Biochemist: This site mixes greasy and aromatic side chains with glutamates and lysines, so a binder has to cover hydrocarbon without stranding a charge. The target is a helix-turn-helix transcriptional regulator from Psychrobacter, possibly just one domain, and the binder is a nanobody.

Target: MSNSSSIQSVHLKRIEHYVYLHLENPALTPAMVAAACHISVRYLHKLFAELPYSFSEWVKELRLKQANHILKTKSYVTIDEVAHRVGYGDQGYFSRIYKQHFGYTPRDTPSTSTSTSTSTSTR

Starting nanobody: QVQLVESGGGLVQAGGSLRLSCAASGATFFDMVMTWFRQAPGKEREFVAAVAGSGRRRTYLPSVKGRFTISRDNAKNTVYLQMSSLKPEDTAVYYCGGASIFSLNYRSQADYWGQGTQVTVSS

Folding the sequences together gives this model.
């Protein structure tokens, strides 16, 4: 039995939890997460060396995924509001990386709204 | 609910190549870290490779690094494992796995598993 794999799993779960709760914070850094999880920055980077993304890439993907979900499901949010809710203070930057990631702008995000209105009688 | 179906396994001579495929259906493929695991008879299942939704960064079991390449085609909801320079030690049932990008423990766990495909490398 290896204690290091159990210890790694505990630390990875703490990192998951902290980042999820603090995703809105544009100042979220490896140092902040490491401090909150009671590990060194060096150990946090070691954990991420075994993963298919860096810490910064992981946070970026989480933020973009959350923004995409909000934009697909909510009709009354502005692009600026979405950007801030997922931790971006600059809407212009957010829109560029969003398009880079999804292939469409935040404005052009396909809605998950139903198409049941097509069966509604005309007025 | 996600369904994963592997294909491409078979018998090959040492030094040969195979390409495994894993087709995913039923859920947002882009939101998952896709993995390959393998299990030889009488051995524990072991992590082989992973790729995140961006497809940009990949991680590998050290003994297969340089010989195996994981990739994903998000348009086809398919992940691949290109295996080259195969050795008898690579003989195993290969499993496709999928886990939420929020989970950092995908090297030992998956939320979804395929049925597996047999790879046999003869000397």
């Amino acid at each position: 039995m290896s204690n290091s794999s159990s210890i790694q799993s505990v630390h990875l779960k703490r990192i998951e939890h902290y980042v999820y709760l603090h995703l809105e914070n544009p100042a979220l850094t490896p140092a902040m997460v490491a401090a909150a999880c009671h590990i060194s920055v060096r150990y946090l980077h070691k954990l991420f060396a075994e993963l298919p993304y860096s810490f910064s890439e992981w946070v970026k993907e989480l933020r973009l995924k959350q923004a995409n979900h909000i934009l697909k499901t909510k009709s009354y949010v502005t692009i600026d509001e979405v950007a801030h809710r997922v931790g971006y203070g600059d809407q212009g930057y957010f829109s560029r990386i969003y398009k880079q990631h999804f292939g469409y702008t935040p404005r052009d995000t396909p809605s998950t709204s139903t198409s049941t209105s097509t069966s509604t009688s005309t007025r | 609910q996600v369904q994963l179906v592997e294909s491409g396994g078979g018998l090959v001579q040492a030094g040969g190549s195979l390409r495994l495929s894993c087709a995913a259906s039923g859920a947002t493929f882009f939101d998952m870290v896709m993995t390959w695991f393998r299990q030889a008879p009488g051995k524990e299942r072991e992590f082989v490779a992973a790729v995140a939704g961006s497809g940009r960064r990949r991680t590998y079991l050290p003994s297969v690094k340089g010989r195996f390449t994981i990739s994903r085609d998000n348009a086809k909801n398919t992940v691949y494992l290109q295996m080259s320079s195969l050795k008898p030690e690579d003989t195993a049932v290969y499993y496709c796995g999928g886990a939420s990008i929020f989970s950092l423990n995908y090297r030992s766990q998956a939320d979804y598993w395929g049925q597996g495909t047999q790879v046999t490398v003869s000397s």

Structural biologist: Numbering runs sequentially along each chain, with no antibody scheme. Every structure here, and every gain, loss or tie, is a computed estimate rather than a measurement.

Biochemist: Each variant builds on the incumbent, the best design so far. In CDR1, the binder's F30 rests against target H101. Tell me if F30R compromises binding.

Structural biologist: It doesn't; predicted binding strengthens, and R30 is carried forward. The arginine only grazes H101. Elsewhere, binder N105 gains hydrogen bonds to target S9 and E16, while binder S54 loses one to target E61. A positive charge may suit this acidic neighbourhood, though no direct contact establishes that.

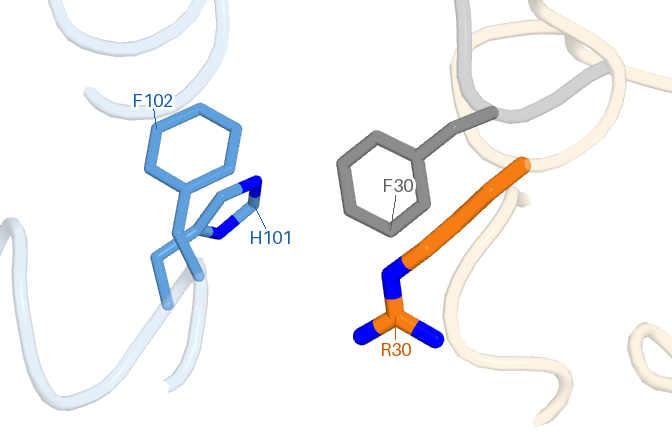
F30R near target H101 and F102, with the old side chain gray, the new one orange and target residues blue. Only one of the repeated predictions is pictured each time, with dashes for its possible hydrogen bonds; the text counts only contacts that most of the models share.

Biochemist: In CDR3, L104 nestles among target L12, I15, E16, F48, Y53 and W58, its backbone hydrogen-bonded to E16. Binder Y106 lies on target L51 and P52. True or false: L104E/Y106F would outperform the incumbent.

Structural biologist: False, it is predicted to underperform badly, and no reliable pose emerges. I suspect the carboxylate, placed in a greasy pocket beside E16, but the two substitutions aren't separated.

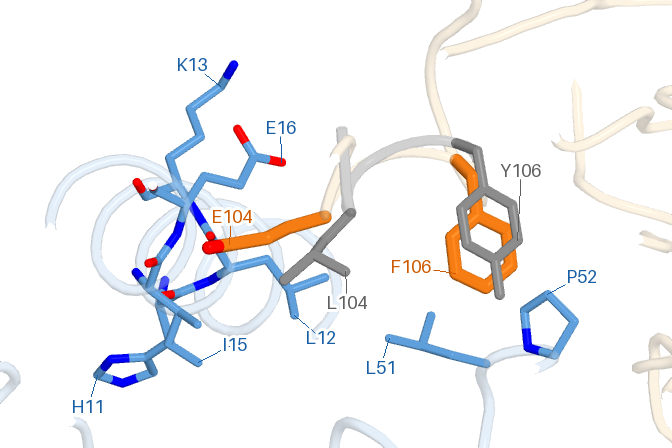
L104E/Y106F overlaid on the incumbent's pose, with target L12, I15, E16, L51 and P52.

Biochemist: The binder's F102, also in CDR3, leans on target E16, Y20 and L62. With F102S, is binding tightened or loosened?

Structural biologist: Seemingly neither in the model, so the phenylalanine stays. Serine only brushes target E16, W58 and L62, and binder N105 loses its backbone bond to E16. The ring apparently contributes less than its contacts suggest.

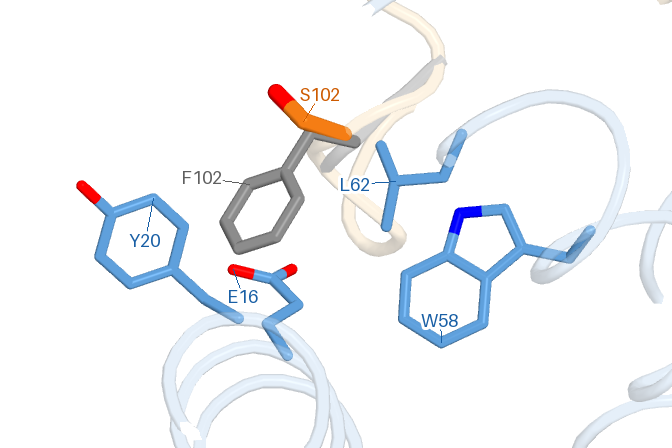
F102S with target E16, Y20, W58 and L62.

Biochemist: Back to the binder's L104, in its pocket by target L12, F48 and W58. Tell me if L104R compromises binding.

Structural biologist: Yes, severely, by prediction, with no trustworthy placement of the nanobody. Arginine might in principle pair with target E16, but it is probably too long and too polar for this hydrophobic recess.

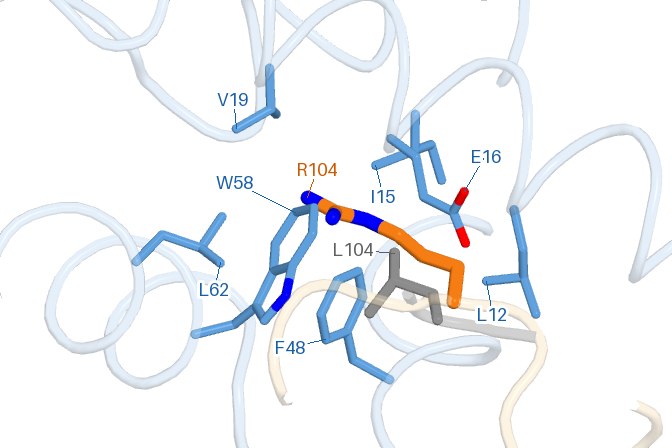
L104R overlaid on the incumbent's pose, among target L12, I15, E16, F48 and W58.

Biochemist: In CDR2, R57 lies against target P52. True or false: R57D would outperform the incumbent.

Structural biologist: False, it is expected to fall far behind, and its pose is uncertain. Aspartate gives up the long chain that covers the proline and brings negative charge toward target E57 and E61. Either could be costly.

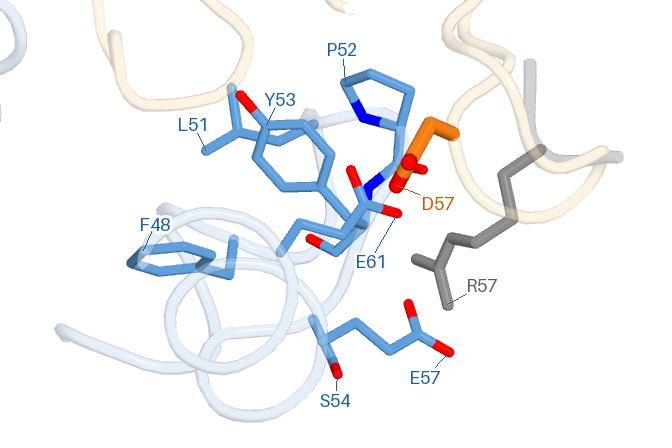
R57D overlaid on the incumbent's pose, near target P52, Y53, E57 and E61.

Biochemist: S100 in CDR3 hydrogen-bonds to target K65. With S100L, is binding tightened or loosened?

Structural biologist: Greatly loosened, by the look of the prediction, which settles on no dependable complex. Leucine cannot accept a hydrogen bond from the lysine, and its bulk may crowd the loop.

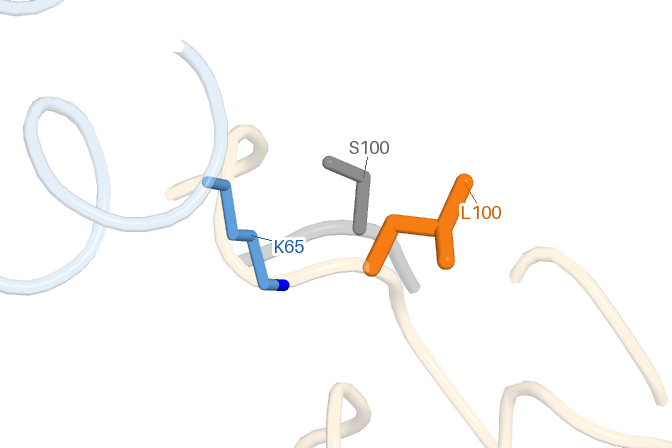
S100L beside target K65.

Biochemist: V33 in CDR1 touches target Y53. N105 in CDR3 hydrogen-bonds to target S9, contacts L12 and K13, and bonds to E16 through its backbone. Tell me if V33T/N105G compromises binding.

Structural biologist: Yes, predicted binding is heavily compromised, leaving no credible pose to inspect. Glycine removes the amide that engages S9 and may slacken CDR3, while threonine makes a nonpolar contact more polar. This variant alone can't apportion the blame.

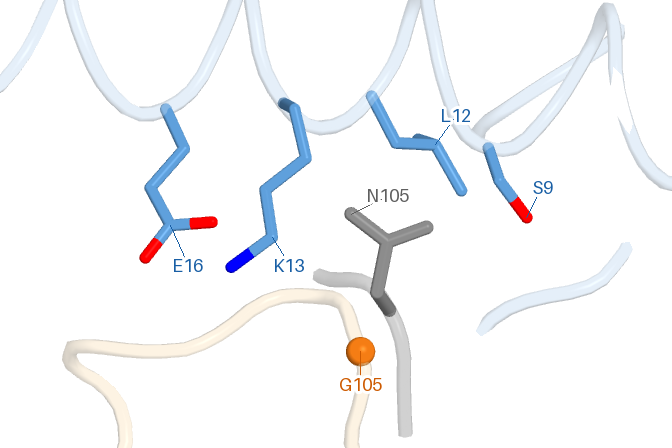
The N105G part of the variant, with target S9, L12, K13 and E16.

Biochemist: A52 in CDR2 sits against target P52 and Y53, and binder S100 still bonds to target K65. True or false: A52G/S100D would outperform the incumbent.

Structural biologist: True, it is predicted to, and both substitutions are kept. D100 forms a salt bridge with K65, while G52 hardly reaches P52. Binder R57 gains contact with target E57, and binder N105 loses its bonds involving the S9 backbone and E16. The charge pair is an attractive explanation, and fits leucine's poor showing there, but the glycine could also contribute.

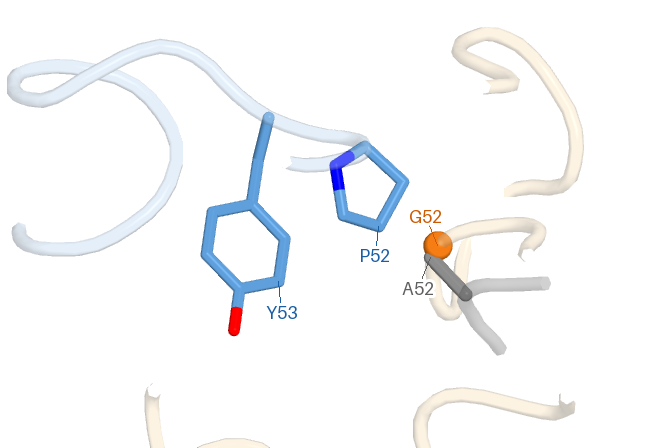
The A52G part of the variant, beside target P52 and Y53.

Biochemist: The binder's A50, in CDR2, only skims target P52. With A50K, is binding tightened or loosened?

Structural biologist: Sharply loosened in the model, with no convincing docking. Light contact need not mean spare room: a long, charged lysine probably doesn't fit where that methyl sits.

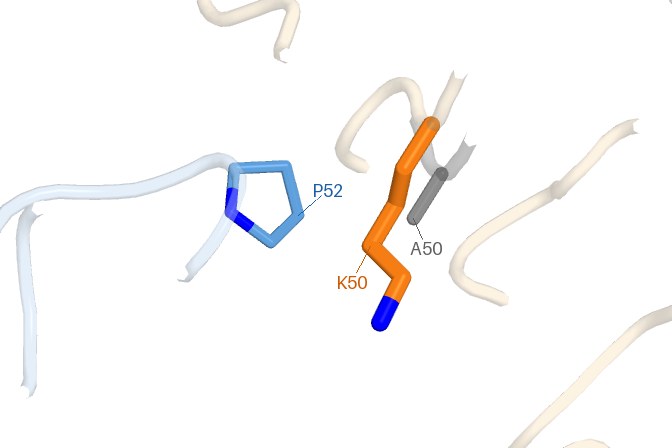
A50K beside target P52.

Biochemist: The binder's S54, also in CDR2, now only grazes target E61. Tell me if S54H compromises binding.

Structural biologist: No, predicted binding is intact but no better, so serine remains. The histidine lies against target H101 and hydrogen-bonds to it, and binder R30 gains a bond to the H101 backbone. Those new bonds may merely replace ones to water.

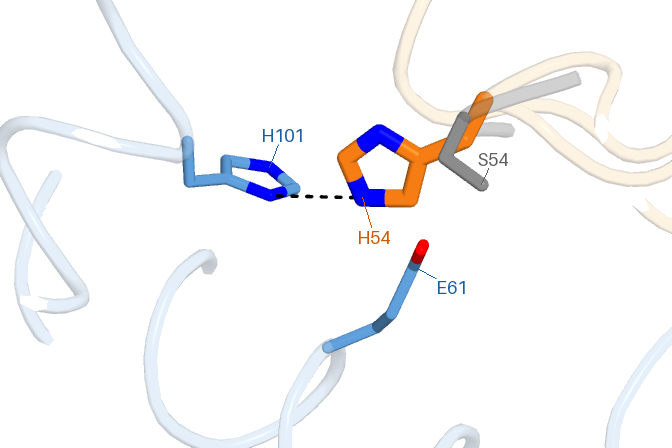
S54H with target E61 and H101.

Biochemist: D31 in CDR1 rests against target K65. True or false: D31E would outperform the incumbent.

Structural biologist: False, it would underperform, according to the prediction. Glutamate keeps the same charge and still touches K65, so the contacts don't explain the loss. The longer side chain may cost more to hold still.

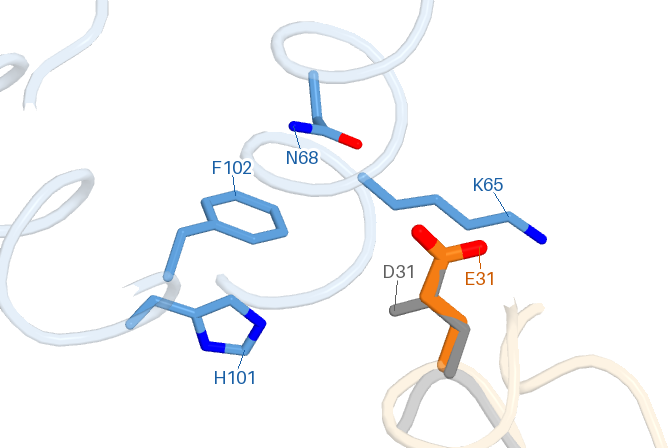
D31E near target K65, N68, H101 and F102.

Biochemist: The binder's V33 still touches target Y53. With V33T on its own, is binding tightened or loosened?

Structural biologist: Tightened, by the look of the model, and T33 joins the incumbent. Threonine keeps valine's branched shape against Y53 and adds a hydrogen bond, which probably explains the gain. The backbone of binder G53 also bonds to that tyrosine, although binder R57 loses contact with target E57, and binder L104 with target I15 and Y53. This points to N105G as the earlier pair's problem, though the background has since changed.

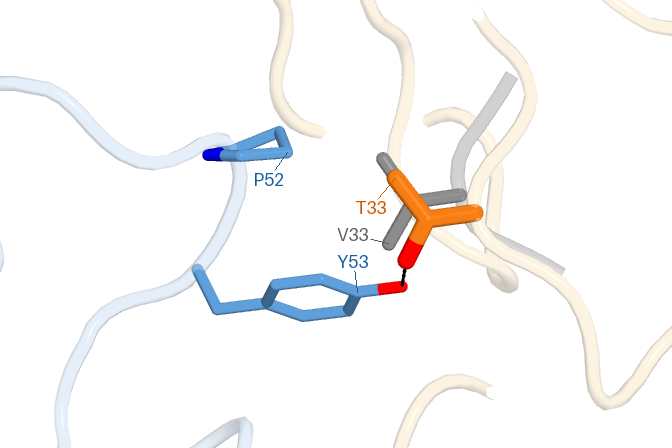
V33T beside target P52 and Y53.

Biochemist: The binder's L104 now contacts target L12, E16, F48, L51 and W58, keeping its backbone bond to E16. Tell me if L104A compromises binding.

Structural biologist: Yes, the computed loss is large, and the pose becomes unreliable. Alanine adds no charge and can offer the same backbone bond, so the pocket seems to need filling with enough hydrocarbon.

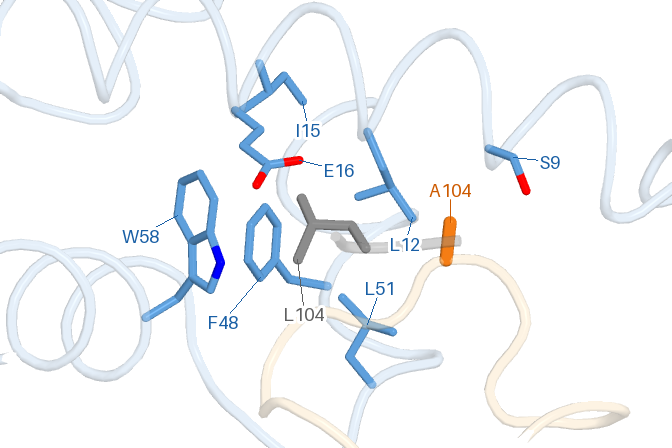
L104A among target L12, E16, F48, L51 and W58.

Biochemist: I101 in CDR3 touches target Y53, E61, L62 and K65, and its backbone bonds to W58. True or false: I101V would outperform the incumbent.

Structural biologist: True in the prediction, and valine is carried forward. It keeps Y53, E61 and the W58 bond while giving up L62 and K65. Fewer contacts don't explain a gain; perhaps the smaller side chain lets the loop seat more comfortably.

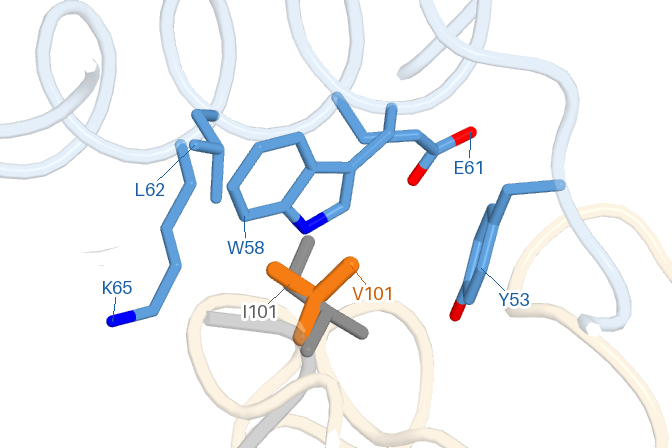
I101V with target Y53, W58, E61, L62 and K65.

Biochemist: Q109 in CDR3 makes glancing contact with target K13. With Q109R, is binding tightened or loosened?

Structural biologist: Seemingly neither, as modelled, so glutamine stays. The arginine finds no lasting partner, and a salt bridge appearing elsewhere, between binder R56 and target E57, brings no net benefit. Position 109 probably faces mostly solvent.

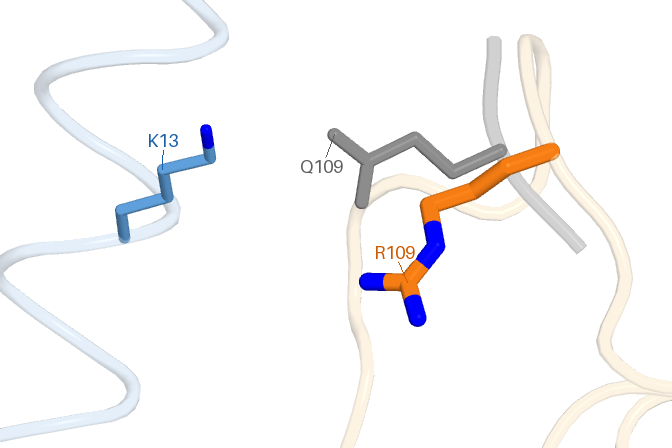
Q109R near target K13.

Biochemist: The binder's F102 still lies on target E16, Y20 and L62, now with D100 and V101 beside it. Tell me if F102S compromises binding in this setting.

Structural biologist: No, predicted binding is about the same, and the incumbent stands. Serine again makes only faint contact with target E16, W58 and L62. Ties in two backgrounds suggest that this ring is dispensable.

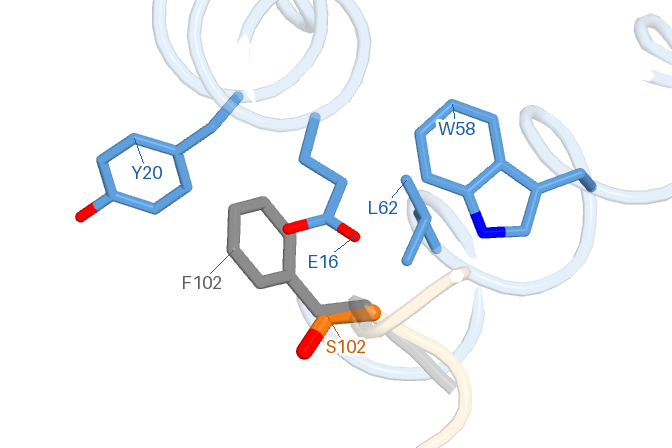
F102S in the newer background, with target E16, Y20, W58 and L62.

Biochemist: The binder's L104 remains in its pocket, and its Y106 covers target L51 and P52 while hydrogen-bonding to the E50 backbone. True or false: L104S/Y106I would outperform the incumbent.

Structural biologist: False, it is predicted to do far worse, with no secure pose. Serine is small and polar, and the alanine result suggests that shrinking L104 could suffice. Isoleucine also removes the tyrosine's ring and hydroxyl, but that cost isn't isolated.

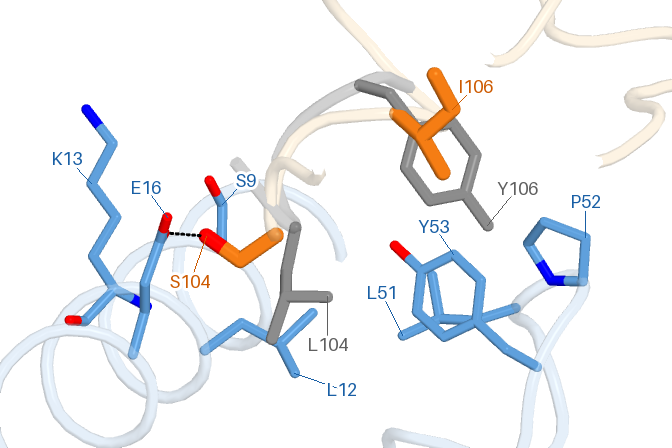
L104S/Y106I with target L12, E16, L51, P52 and Y53.

Biochemist: Which design comes out best overall?

Structural biologist: The one carrying F30R/V33T/A52G/S100D/I101V. Its predicted binding is far better than the starting nanobody's, and its interface is modelled with confidence. Here binder R30 forms a salt bridge with target E61 and hydrogen-bonds to H101, while binder R57 pairs with target E57.

Final nanobody: QVQLVESGGGLVQAGGSLRLSCAASGATFRDMTMTWFRQAPGKEREFVAAVGGSGRRRTYLPSVKGRFTISRDNAKNTVYLQMSSLKPEDTAVYYCGGADVFSLNYRSQADYWGQGTQVTVSS

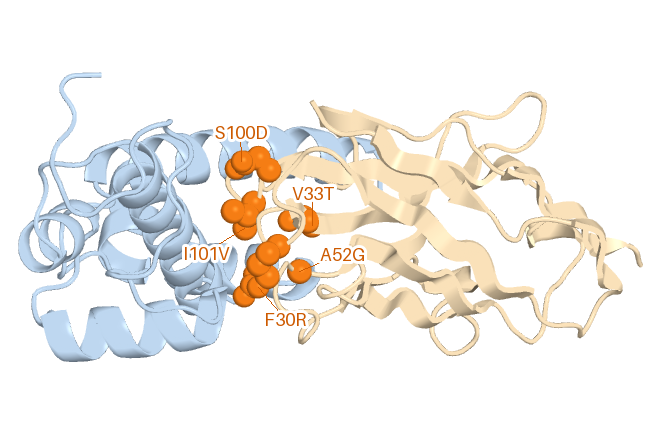
The whole final complex, with the target pale blue, the binder pale orange and side chains that differ from the start as orange spheres.

Biochemist: So what does this target want from a binder?

Structural biologist: The predictions favor a hydrophobic anchor surrounded by matched polar groups. Leucine at binder position 104 fills the pocket of target L12, F48, L51 and W58. Target Y53 is best served by compact, branched side chains, threonine at 33 for a hydrogen bond and valine at 101 for packing. Arginines at 30 and 57 face the target's E61 and E57, and aspartates at 31 and 100 meet its K65, though D100 is only tested together with G52. Binder N105 at target S9 and binder Y106 over target L51 and P52 look worth keeping, although neither is changed alone.

On the binder, the predictions argue against a charged or small residue at 104, aspartate at 57, leucine at 100, lysine at 50 and glutamate at 31. Positions 54, 102 and 109 tolerate the substitutions tried without gaining from them, so adding contacts is not in itself enough to improve predicted binding.